Designing a minibinder for a bacterial DUF4332 domain-containing protein

Target, the DUF4332 domain-containing protein: MAKIIDIEGIGQAYVQKLTAIGIKTTNKLLKKGGTPKGREELVKETGISGDLILEWVNHADLYRIKGVAEEYSDLLEEAGVDTVPELAQRNPENLYAKLVEVNDMKKLVRQLPSQRQVADWVEQAKALPRQIHY

Starting binder: MPERLLDAAIRAIASGRPISRERYAAFRRDLKRIKARLDAGGMTAEEQRAYRQSKRLIKRLEARVQ

Folding the sequences together gives this model.
Amino acid sequence: MAKIIDIEGIGQAYVQKLTAIGIKTTNKLLKKGGTPKGREELVKETGISGDLILEWVNHADLYRIKGVAEEYSDLLEEAGVDTVPELAQRNPENLYAKLVEVNDMKKLVRQLPSQRQVADWVEQAKALPRQIHY
Amino acid sequence: MPERLLDAAIRAIASGRPISRERYAAFRRDLKRIKARLDAGGMTAEEQRAYRQSKRLIKRLEARVQ
Repeated sequence: MAKIIDIEGIGQAYVQKLTAIGIKTTNKLLKKGGTPKGREELVKETGISGDLILEWVNHADLYRIKGVAEEYSDLLEEAGVDTVPELAQRNPENLYAKLVEVNDMKKLVRQLPSQRQVADWVEQAKALPRQIHY
Repeated sequence: MPERLLDAAIRAIASGRPISRERYAAFRRDLKRIKARLDAGGMTAEEQRAYRQSKRLIKRLEARVQ
């Protein structure tokens, strides 16, 4: 379970707004912000834009994958995978090739995940229940 | 500009070369300036991503400081 403050790049002002309404963990953010109605309520309660809330909710979703934290979630996003349902739809070999390509260009991670790890992430994603709805 | 900082950090990592204390200090000063903007709540999602990525790359450059 990660704290909201552990989302790199969120900023102190937004952390304070979320914690003031009881959202202190990524799990709570995902549960509240996983639906369009929940995200609308968050916008009204905090004044934070829906785009920012969705960005953070997407990260919280990817954190459900064992072995995926902030660094690998950024790599996945750059490869076009924002959420667990999207990860579940990827061919592991094609995804691995895309991650290599993206990291060659942007140097996002020091060590690429192995092909075996990527395949495991895809399998985990297929087994996890959908928590993000549009 | 977080995107400009990110581009510079990517190029420094990609070069594989050592970095001077002065250049590394400049990277850190830019990070602090952008952090202050971030903490004030005025950055877009893309700018926040660029900041996160820059911070990680600049942290990796520390091992190359001469």

All structures and binding changes here come from a computational model that evaluates predicted interfaces, not from measurement.

1. The first variant changes R to K at position 49 and R to E at position 60, both in binder helix 3. Predicted binding is greatly reduced. In the starting binder, which remains the working design, R49 forms salt bridges with target E77 and E78, and R60 hydrogen-bonds to the backbone of target K107. The variant has no reliable docked structure, and either edit could be responsible.

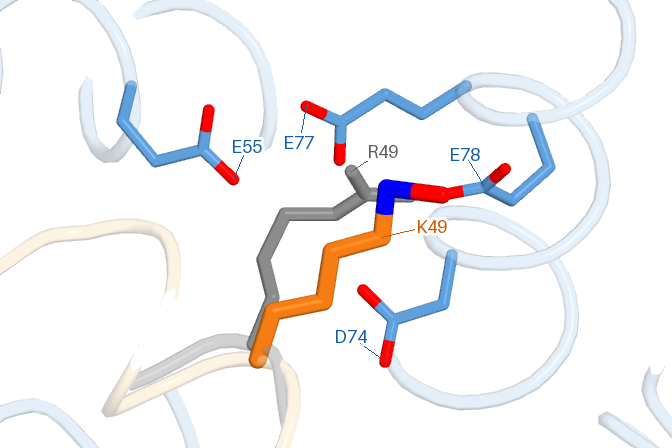
R to K at position 49 near target E55, D74, E77 and E78, with the old side chain gray, the new one orange and target residues blue. The close-ups each come from a single predicted structure, whose polar contacts are dashed; only those that persist from model to model count as bonds in the text.

2. Changing I to R at position 13 (helix 1) and Q to Y at position 48 (helix 3) is predicted to impair binding. Binder I13 rests against target K107, and binder Q48 hydrogen-bonds to target W56. Arginine may repel that lysine, or tyrosine may be too bulky, but the new contacts are uncertain.

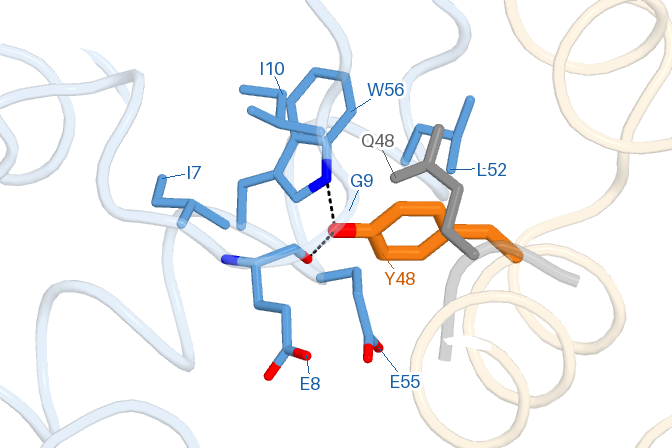
Q to Y at position 48, with target G9, L52 and W56.

3. Next come I to M at position 13 and A to K at position 14, in helix 1, with K to R at position 55, in helix 3. Predicted binding is improved, and all three enter the working design. Binder M13 still packs against target K107, and R55 preserves the salt bridge to target E8. Where alanine only grazed target K107, binder K14 packs against it and target M105, and hydrogen-bonds to the M105 backbone. That longer reach plausibly helps, although no edit is isolated.

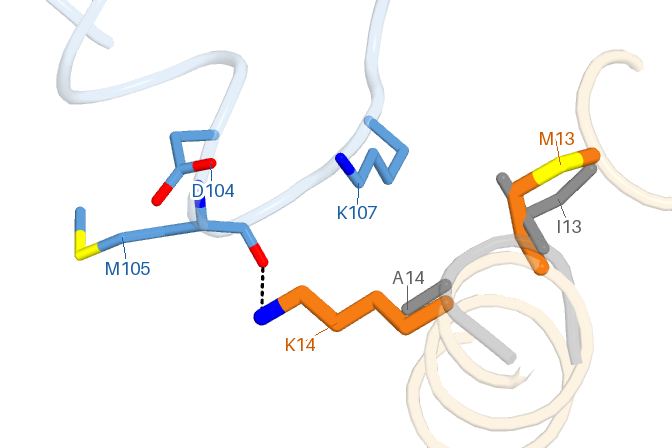
A to K at position 14 and I to M at position 13, with target D104, M105 and K107.

4. With Q to I at position 48 and Q to H at position 53, both in helix 3, predicted binding is essentially unchanged. Binder I48 still touches target G9 and L52 but cannot hydrogen-bond to W56. Binder H53 keeps the contact with target L108 and adds packing and a backbone hydrogen bond at target K106. Gains and losses may cancel, and the working design stays the same.

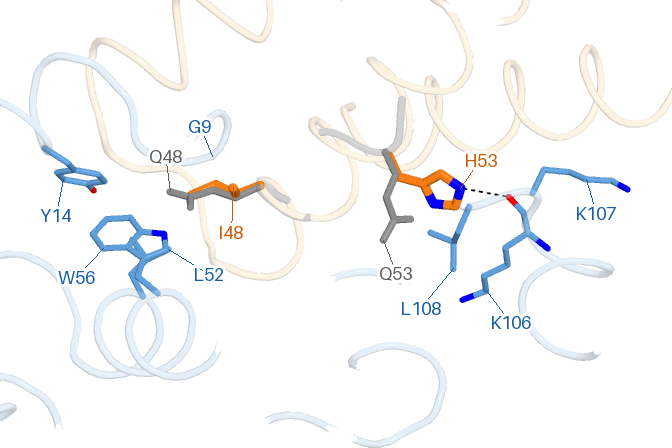
Q to I at position 48 and Q to H at position 53, with target G9, W56, K106 and L108.

5. A variant with D to Q at position 39, R to K at position 52 and Q to H at position 53 is expected to be a much weaker binder. Binder D39, in helix 2, hydrogen-bonds to the backbone of target Q12. Binder R52, in helix 3, forms salt bridges with target E55, E70, D74 and E77. Either site could be disturbed, but the model cannot place the variant reliably.

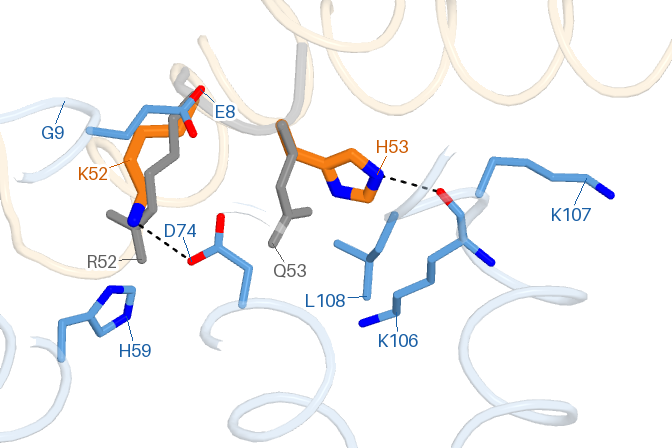
R to K at position 52 and Q to H at position 53, with target E8, D74, K106 and L108.

6. Combining K to Q at position 14, D to N at position 39 and E to K at position 62 is predicted to impair binding severely. Binder K14 and D39 both hydrogen-bond to the target backbone, whereas E62, in helix 3, makes no lasting contact. The first two edits are thus the likelier causes, though there is no dependable structure to check.

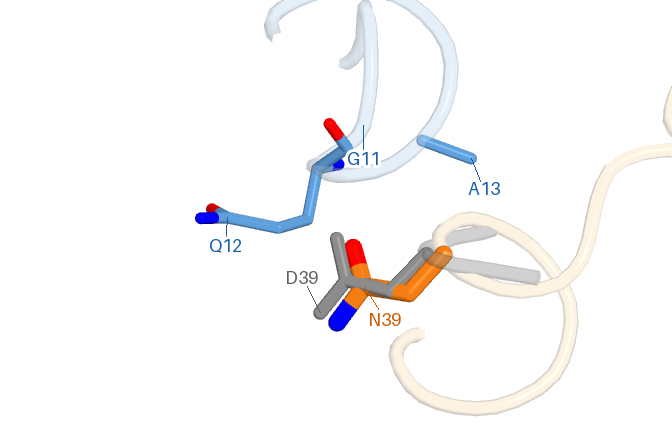
D to N at position 39, overlaid on the earlier design's pose beside target G11, Q12 and A13.

7. The only edit is Q to E at position 53, and predicted binding is sharply reduced. Binder Q53 packs against target L108. The new arrangement is unresolved, but glutamate is similar in size, which suggests that its negative charge is unwelcome near target D74 and E78.

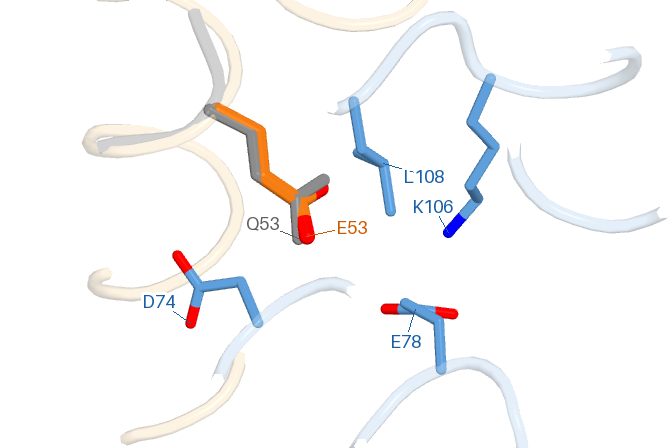
Q to E at position 53, with target D74, E78, K106 and L108.

8. Changing I to T at position 10, R to M at position 52 and R to G at position 55 is expected to give a far weaker binder. Binder I10, in helix 1, touches target K106, while both arginines pair with acidic target residues. No trustworthy structure emerges, but neither methionine nor glycine can form those salt bridges, which is a likely cost.

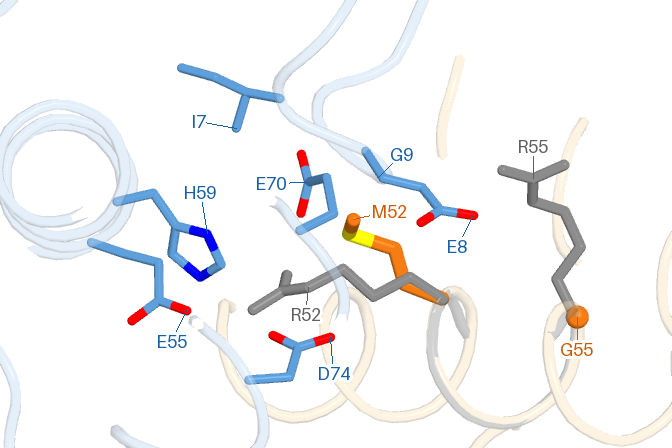
R to M at position 52 and R to G at position 55, overlaid on the earlier design's pose near target E8, E55, E70 and D74.

9. The edit R to E at position 55 is predicted to impair binding. The salt bridge with target E8 gives way to two negative charges close together, so repulsion is the natural explanation.

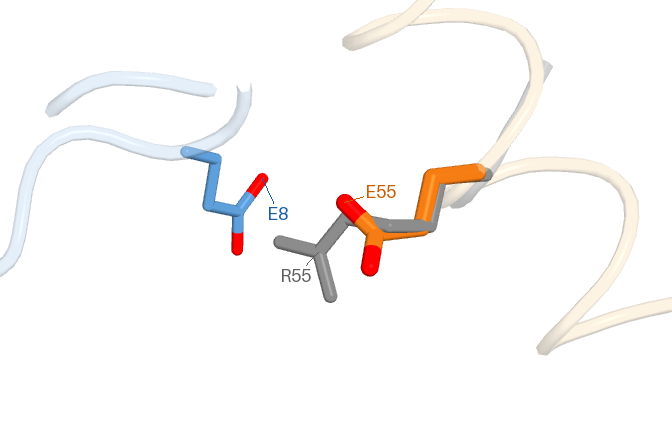
R to E at position 55, with target E8.

10. With R to K at position 52 alone, predicted binding is greatly reduced. Binder R52 spans the target's acidic patch and hydrogen-bonds to target H59. Lysine keeps the charge but lacks arginine's broad hydrogen-bonding head. That may matter in this sequence context, although the lysine's placement is uncertain.

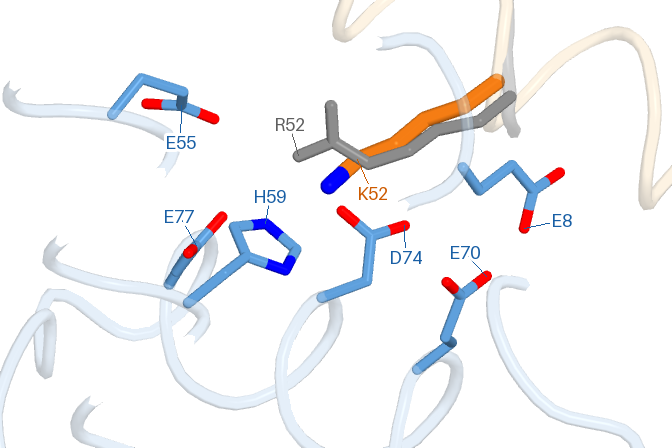
R to K at position 52, with target E55, H59, E70, D74 and E77.

11. Pairing D to Q at position 39 with R to K at position 52 is expected to make a much weaker binder. The new contacts cannot be assigned. The lysine edit alone produces a large drop in variant 10, so this says little about binder Q39 except that it offers no rescue.

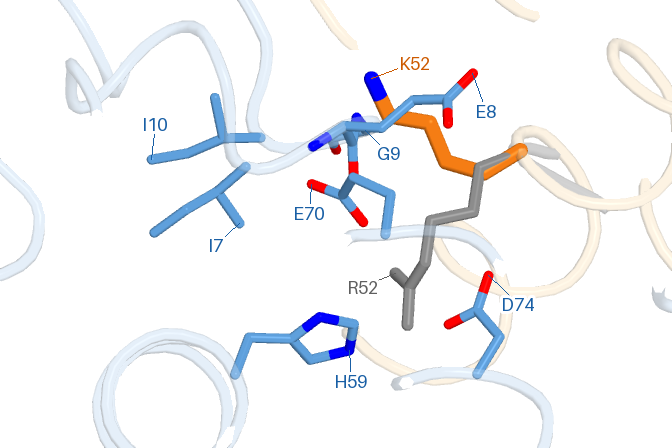
R to K at position 52, overlaid on the earlier design's pose near target E8, H59, E70 and D74.

12. The only edit is Q to H at position 53, and predicted binding is improved. H53 joins the working design. Glutamine packed against target L108, while the histidine ring also lies against target K106 and hydrogen-bonds to its backbone. This apparently outweighs binder R52 losing its links to target H59 and E77. It also suggests that I48 offsets the gain in variant 4.

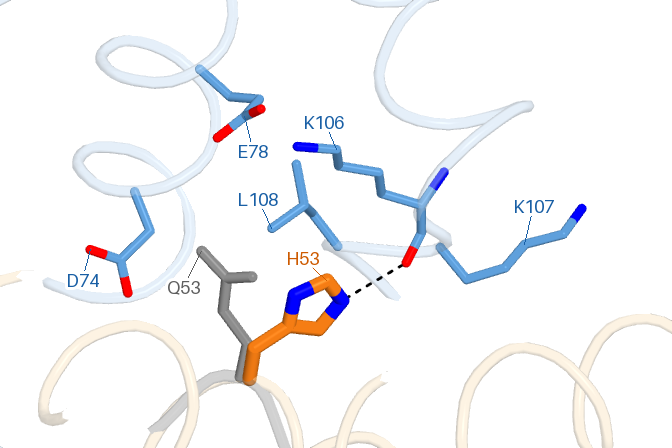
Q to H at position 53, with target K106, K107 and L108.

13. Together, D to Q at position 39, R to K at position 52 and K to E at position 59 are predicted to impair binding strongly. Binder Q39 retains the hydrogen bonds to target Q12 and A13. Binder K52 keeps salt bridges with target E70 and D74 but loses E55. Binder position 59, in helix 3, has no stable contact either way. These modest changes do not explain so large a drop.

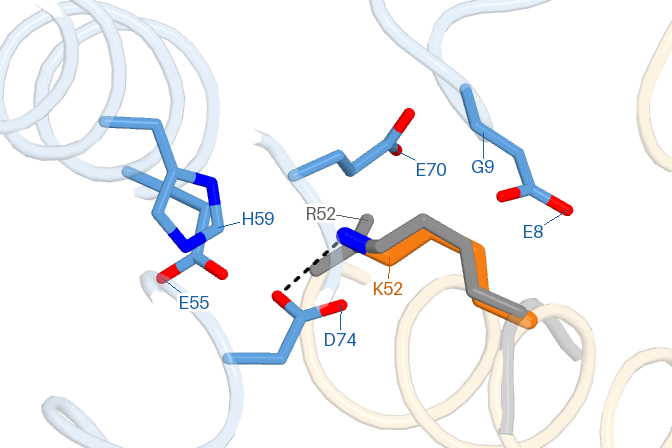
R to K at position 52, with target E8, E55, E70 and D74.

14. This variant carries L to N at position 38 (helix 2), T to L at position 44 (a loop) and R to H at position 49. Predicted binding is reduced. Binder N38 trades packing against target G9, I10 and G11 for a hydrogen bond to the G9 backbone. Binder H49 contacts target D74 and E78 but gives up salt bridges with E55 and E77. Position 44 only brushes the target throughout, so lost packing or lost charge is the likelier cause.

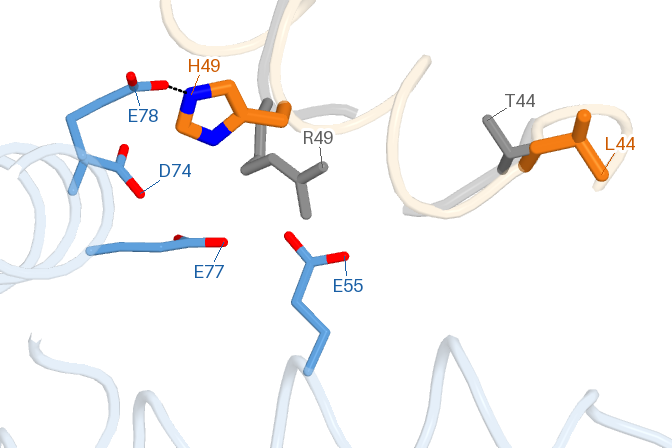
R to H at position 49 and T to L at position 44, with target E55, D74, E77 and E78.

15. After R to K at position 56 and R to T at position 60, both in helix 3, the design is expected to be a far weaker binder. Binder R56 packs against target E71 and pairs with D74, while binder R60 reaches the backbone of target K107. Shorter side chains may miss these partners, though the model settles on no clear arrangement.

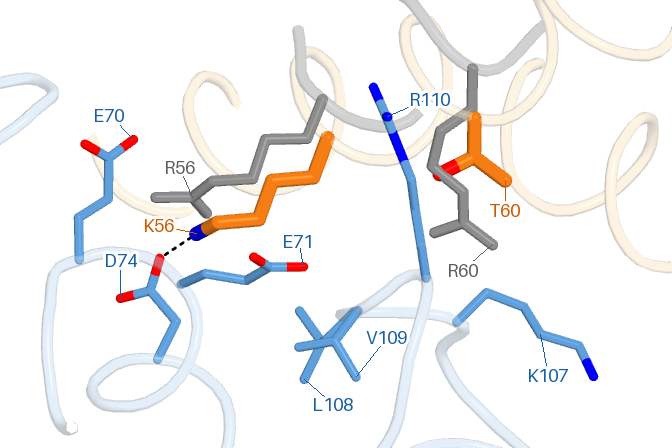
R to K at position 56 and R to T at position 60, with target E71, D74, K107 and R110.

16. Combining Q to I at position 48 with R to K at position 52 is predicted to improve binding, and both edits are kept. Binder I48 touches target G9 but loses L52 and W56. Binder K52 pairs with target E70 and D74 but loses E55. The contacts do not explain the gain. Since neither edit shows a benefit in earlier variants, the two may depend on each other.

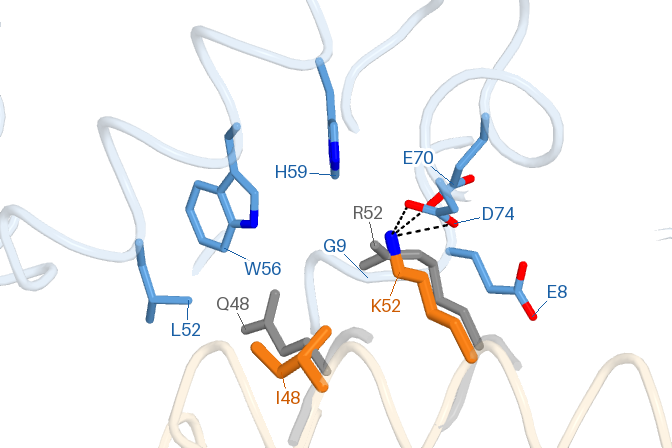
R to K at position 52 and Q to I at position 48, with target G9, W56, E70 and D74.

Variant 16 is the best design overall. It carries M13, K14, I48, K52, H53 and R55, and is expected to be a much stronger binder than the start.

Final binder: MPERLLDAAIRAMKSGRPISRERYAAFRRDLKRIKARLDAGGMTAEEIRAYKHSRRLIKRLEARVQ

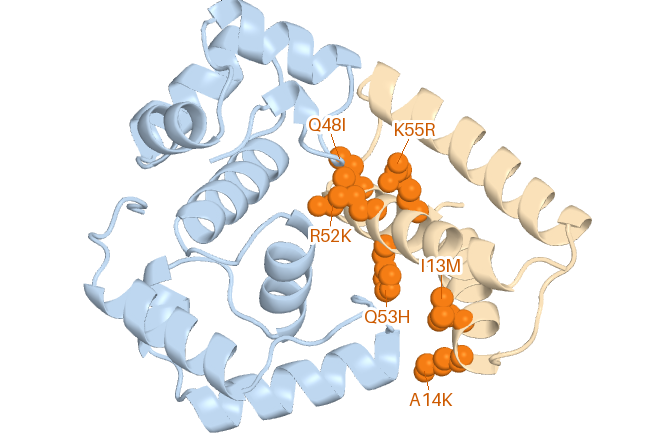
The final complex, with the target pale blue, the binder pale orange and side chains that differ from the start as orange spheres.

The predictions favor a positively charged binder helix 3 facing the target's acidic residues: R49 at target E55, a basic residue at position 52 against target E70 and D74, R55 at target E8, and R56 at target E8 and D74. Lysine at position 52 is favored only alongside I48, in a design that also has H53. Otherwise arginine is the safer choice.

Along target M105 to L108, the predictions favor side chains that both pack and hydrogen-bond to the backbone. Binder H53 is the clearest case, with K14 and R60 making similar bonds and M13 and L57 adding nonpolar packing. In binder helix 2, nonpolar L38 and hydrogen-bonding D39 hold target G11 to A13, though neither is tested alone. The predictions argue against negative charge at binder positions 53 and 55 and, less directly, against shortening the arginines at positions 49, 56 and 60.